Engineer: The target is human lysosomal thioesterase PPT2: SYKPVIVVHGLFDSSYSFRHLLEYINETHPGTVVTVLDLFDGRESLRPLWEQVQGFREAVVPIMAKAPQGVHLICYSQGGLVCRALLSVMDDHNVDSFISLSSPQMGQYGDTDYLKWLFPTSMRSNLYRICYSPWGQEFSICNYWHDPHHDDLYLNASSFLALINGERDHPNATVWRKNFLRVGHLVLIGGPDDGVITPWQSSFFGFYDANETVLEMEEQLVYLRDSFGLKTLLARGAIVRCPMAGISHTAWHSNRTLYETCIEPWLS

The starting antibody Fv, numbered sequentially along its heavy (HC) and light (LC) chains, is: VH: QVQLVQSGAEVKKPGSSVKVSCKASGGTFSNYAISWVRQAPGQGLEYLGYIIPEYGTANYNEKFKGRVTITADKSTSTAYMELSSLRSEDTAVYYCARGSKWYDSTPYYMDVWGQGTMVTVSS VL: DVVMTQSPLSLPVTLGQPASISCRSSQSLVHSDGNTYLYWFQQRPGQSPRRLIYKVSNRDSGVPDRFSGSGSGTDFTLKISRVEAEDVGVYYCMQGTYWPPTFGQGTKLEIK

Analyst: All structures and effects here come from computation, not from experiment.

Engineer: The first variant has HC T57V and Y103F. T57 rests on target C242 and P243, hydrogen-bonding to the latter's backbone. Y103 contacts target E216, and its backbone bonds to Q201. Does predicted affinity go up or down?

Analyst: Up, making this the baseline. V57 trades those contacts for target M244. F103 keeps its backbone bond and packs against target Q201, V214, L215 and E216. Losing the hydroxyl may suit that partly nonpolar patch, though neither mutation is isolated.

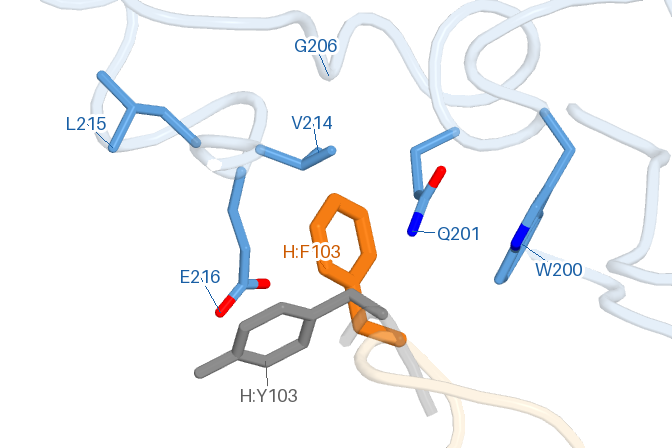
HC Y103F, old side chain gray and new orange, with target W200, Q201, V214, L215 and E216 in blue. Dashes in these pictures mark polar contacts in a single prediction; some don't hold up in repeat predictions, and the text doesn't count them.

Engineer: HC F103W enlarges that ring, and HC Y108N replaces a hydrogen-bond partner of target D193. Do they weaken binding?

Analyst: Yes, severely, by prediction. No reliable binding mode emerges, so contacts can't explain the loss.

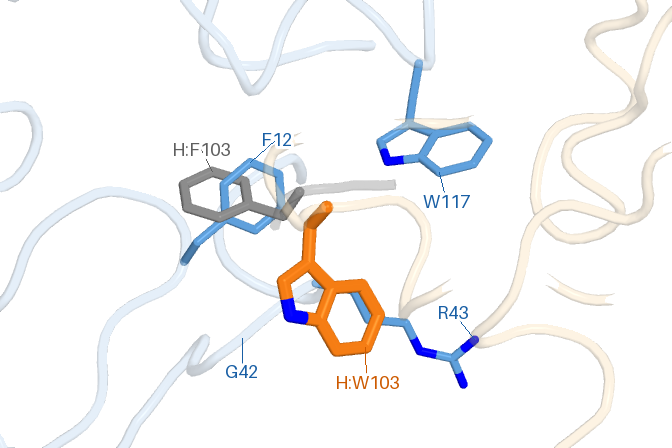
HC F103W, with the old binder overlaid on the new pose, near target F12, G42, R43 and W117.

Engineer: HC V57T changes the residue against target M244, while HC S100R and K101S change residues without stable target contacts. Is the complex strengthened or weakened?

Analyst: Greatly weakened, as modelled. The antibody can't be placed with confidence, and the cause remains unclear.

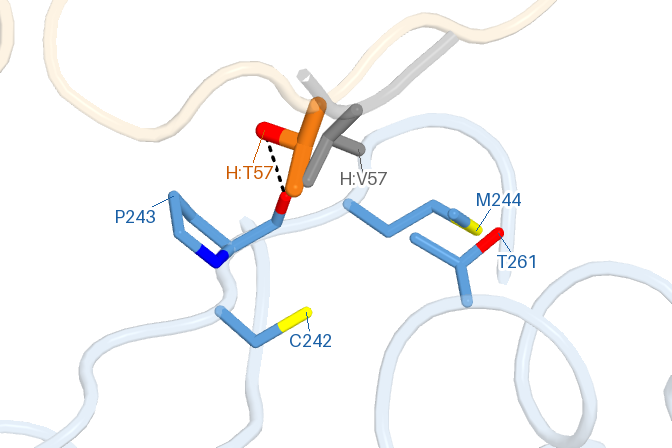
HC V57T beside target C242, P243, M244 and T261.

Engineer: Now HC V57T comes with HC E54D, where the glutamate has no lasting contact. Does the antibody bind more or less avidly?

Analyst: More avidly, the predictions say, and this becomes the baseline. T57 regains target C242 and the bond to P243's backbone, while D54 stays unengaged. Threonine's hydroxyl, which valine lacks, plausibly helps. That casts suspicion on HC S100R or K101S in the previous variant.

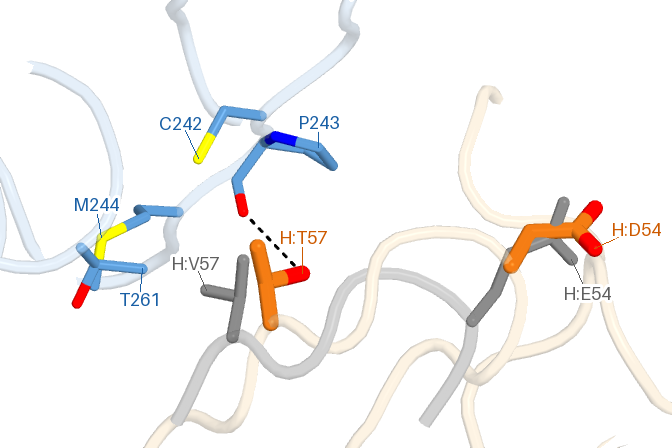
HC V57T and E54D with target C242, P243, M244 and T261.

Engineer: Take HC T57M, F103N and Y108N. T57 makes that backbone bond, F103 lies against target Q201 and E216, and Y108 engages target D193 and A245. Would these hurt binding?

Analyst: Yes, they're predicted to hurt badly, leaving no dependable pose to interpret. Both variants containing Y108N fare poorly, though it never appears alone.

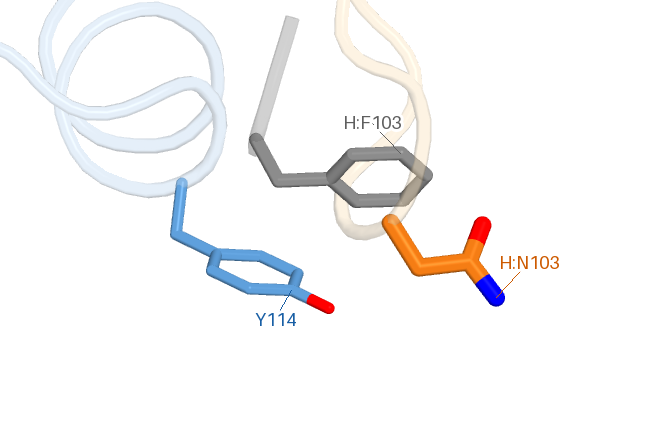
HC F103N, with the old binder overlaid on the new pose, near target Y114.

Engineer: HC D54E and A58S alter residues with no consistent target contact. I'd welcome your opinion on whether they push affinity up or down.

Analyst: Neither direction, as computed, so the baseline stays. S58 only grazes target M244, and E54 remains unengaged. Either acid seems acceptable at HC 54.

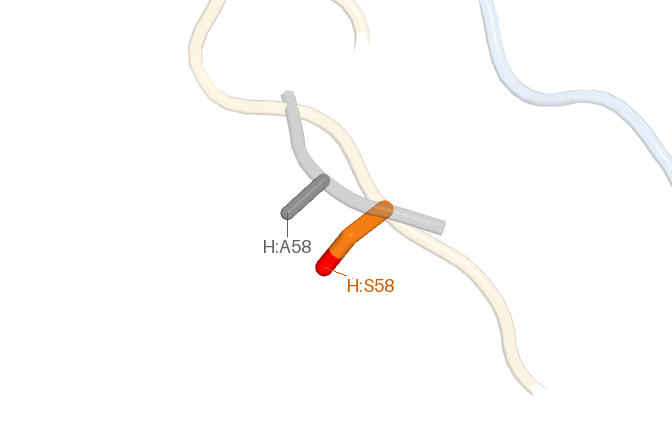
HC A58S, with no target residue near enough to draw.

Engineer: Next are HC A33Y and D54E with LC H31R and S32F. Neither HC residue engages the target; H31 bonds to target P192's backbone, and S32 sits against G195. Do these weaken binding?

Analyst: No, they strengthen predicted binding, and all carry forward. R31 keeps the backbone bond and adds a salt bridge to target D193. Y33 reaches target A245, and F32 covers target G195. Charge pairing and added aromatic surface could both contribute.

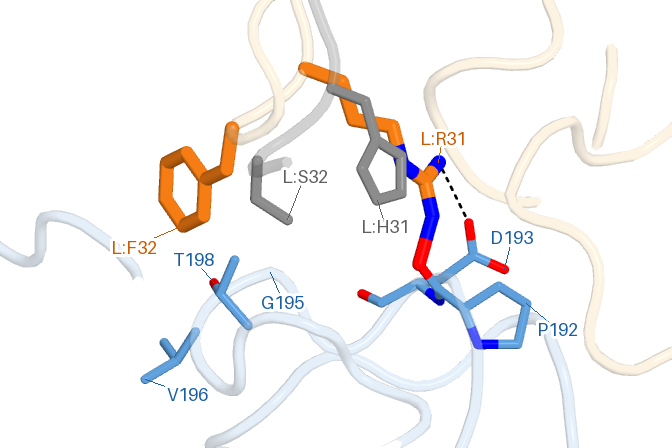
LC S32F and H31R with target P192, D193, G195, V196 and T198.

Engineer: Consider HC Y55W, F103N and D104K. Y55 lies on target R241 and P243, F103 on Q201 and E216, and D104 brushes W200 and Q201. Do they strengthen or weaken the complex?

Analyst: They weaken it, in the model. W55 keeps the same partners, K104 stays peripheral, and N103 gains a hydrogen bond to target E216. But packing against target Q201 disappears, as does HC W102's against W200. A polar bond may be poor compensation for aromatic packing.

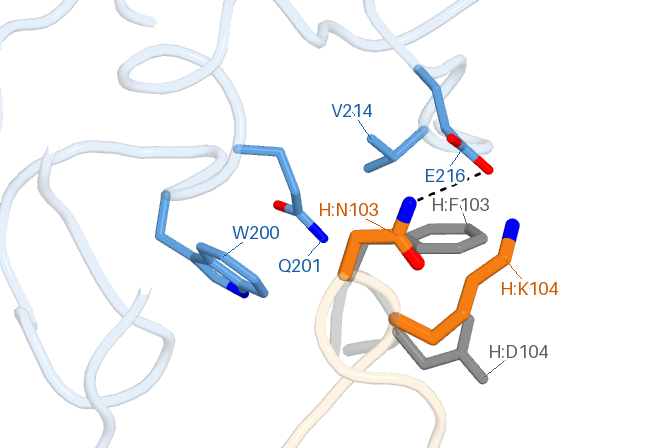
HC F103N and D104K with target W200, Q201, V214 and E216.

Engineer: What about HC N59M and W102F with LC W99N? N59 touches target M244 and bonds to A245's backbone. W102 contacts target W200, F204, R241 and P243, and W99 rests on G246. Is binding more or less avid?

Analyst: Far less avid, by prediction. M59 touches target M244 and I247 but loses the bond, F102 retains only target W200 and P243, and N99 scarcely reaches G246. The missing bond, the lost tryptophan surface, or both may be responsible.

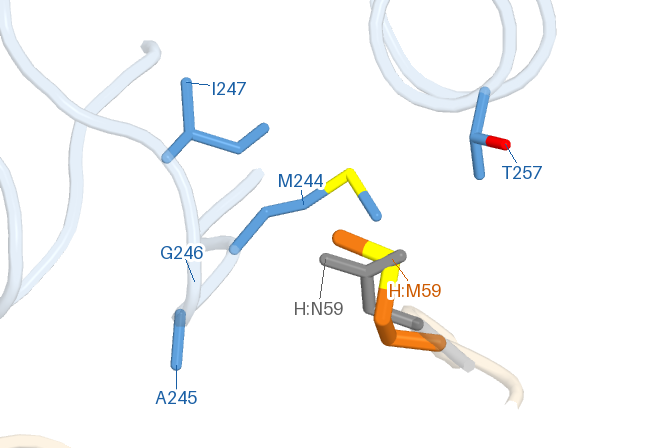
HC N59M with target M244, A245, G246, I247 and T257.

Engineer: Now HC N31S and Y50I join LC F32Y and D33T. Y50 packs against target A245 and bonds to its backbone, F32 covers target G195, and the others lack steady contacts. Would these hurt?

Analyst: No, they're expected to help, actually, and this becomes the baseline. Y32 adds packing against target T198 and a bond to I197's backbone. T33 skims target T198, and I50 hardly reaches A245. HC S105 also gains a bond to target W200. No single mutation can take the credit.

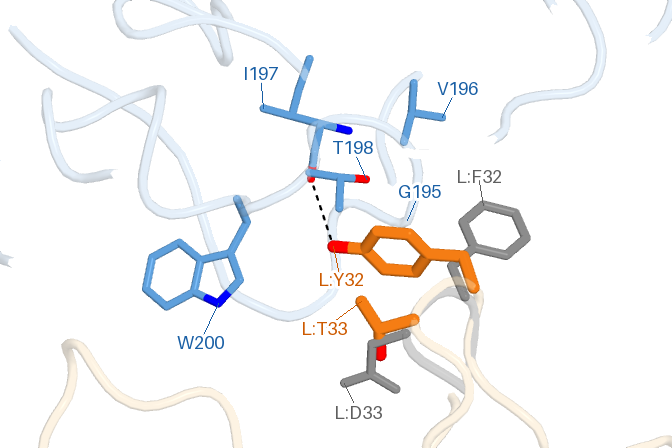
LC F32Y and D33T with target G195, V196, I197, T198 and W200.

Engineer: With HC S31T and G56S, where S31 is unengaged and G56 grazes target T261, does affinity move up or down?

Analyst: Neither, as predicted, so the baseline holds. T31 stays unengaged and S56 still only grazes T261. Both positions probably contribute little directly.

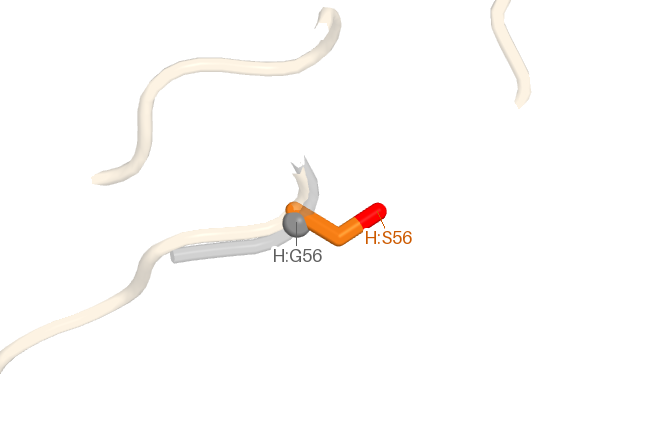
HC G56S, with no target residue within drawing range.

Engineer: HC G27Y and S31T change residues without stable contacts, and LC T97S changes one that brushes target D193. Do they weaken binding?

Analyst: No, computed binding looks unaffected, and the baseline stays. The new residues add no contacts. LC R31 loses its bond to target P192 and its salt bridge to D193, suggesting those aren't indispensable.

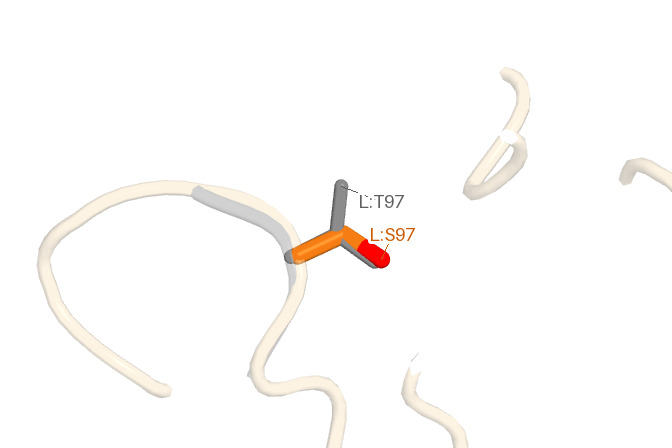
LC T97S, with no target residue close enough to show.

Engineer: HC S31T now accompanies HC P107A, whose proline sits against target P192. Is the complex stronger or weaker?

Analyst: Neither, in the model, so they aren't kept. A107 only skims target P192 and A245, so the proline's packing appears expendable.

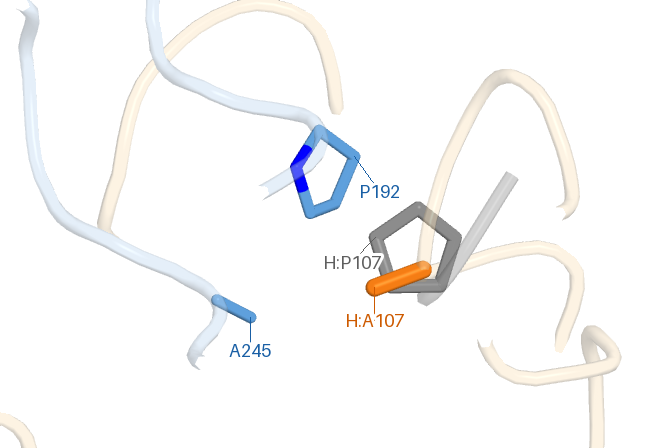
HC P107A beside target P192 and A245.

Engineer: LC Y32G removes the side chain that covers target G195 and T198 and bonds to I197's backbone. Does the antibody bind more or less avidly?

Analyst: Apparently neither; predicted binding looks unchanged, and the baseline keeps Y32. G32 makes no lasting contact, while LC T33 picks up target R124. That may compensate, or the tyrosine may matter less than its contacts suggest.

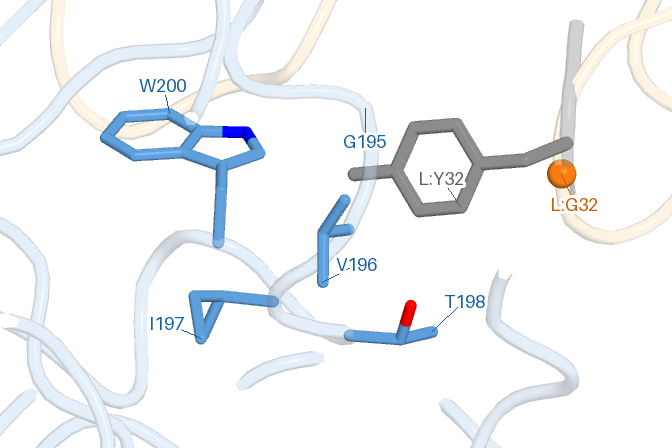
LC Y32G with target G195, V196, I197, T198 and W200.

Engineer: HC N59Y replaces the asparagine bonded to target A245's backbone. Would that hurt how the antibody sticks?

Analyst: Yes, it's predicted to hurt greatly. Y59 spreads over target M244, A245, G246, I247 and T257 and bonds to N255, but loses the A245 backbone bond. Methionine loses it too, so a compact, well-placed amide probably matters more here than added surface.

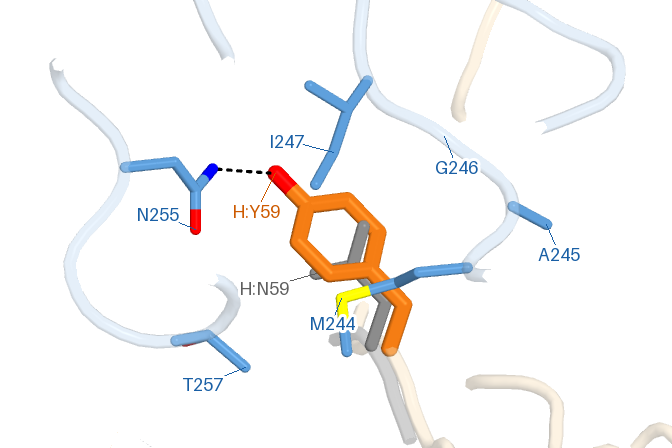
HC N59Y with target M244, A245, G246, I247, N255 and T257.

Engineer: Which design is best overall?

Analyst: The one with HC N31S, A33Y, Y50I and Y103F and LC H31R, S32Y and D33T, which has a confidently modelled interface and is predicted to bind far better than the start: VH: QVQLVQSGAEVKKPGSSVKVSCKASGGTFSSYYISWVRQAPGQGLEYLGIIIPEYGTANYNEKFKGRVTITADKSTSTAYMELSSLRSEDTAVYYCARGSKWFDSTPYYMDVWGQGTMVTVSS VL: DVVMTQSPLSLPVTLGQPASISCRSSQSLVRYTGNTYLYWFQQRPGQSPRRLIYKVSNRDSGVPDRFSGSGSGTDFTLKISRVEAEDVGVYYCMQGTYWPPTFGQGTKLEIK

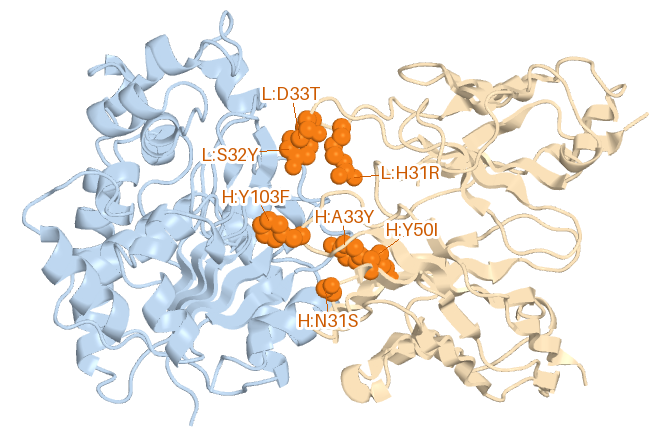
The whole final complex, target pale blue and binder pale orange, with side chains that differ from the start as orange spheres.

Engineer: What does this target want from a binder?

Analyst: The predictions favor small polar side chains that bond to the target's backbone: asparagine at HC 59 for A245, the clearest case, and probably threonine at HC 57 for P243. They also favor aromatics, although that evidence comes from combined mutations: HC W102 against target W200 and F204, HC F103 against Q201 and V214 through E216, HC Y55 against R241 and P243, and HC Y108 bonding to D193.

HC Y33 and LC R31 and Y32 arrive in improved variants, but their contacts can lapse without evident cost, and HC 31, 54 and 107 tolerate the replacements tried. The predictions argue against bulk at HC 59, swapping interface aromatics for asparagine, and changing HC S100 and K101 together, even though those residues make no steady contact with the target.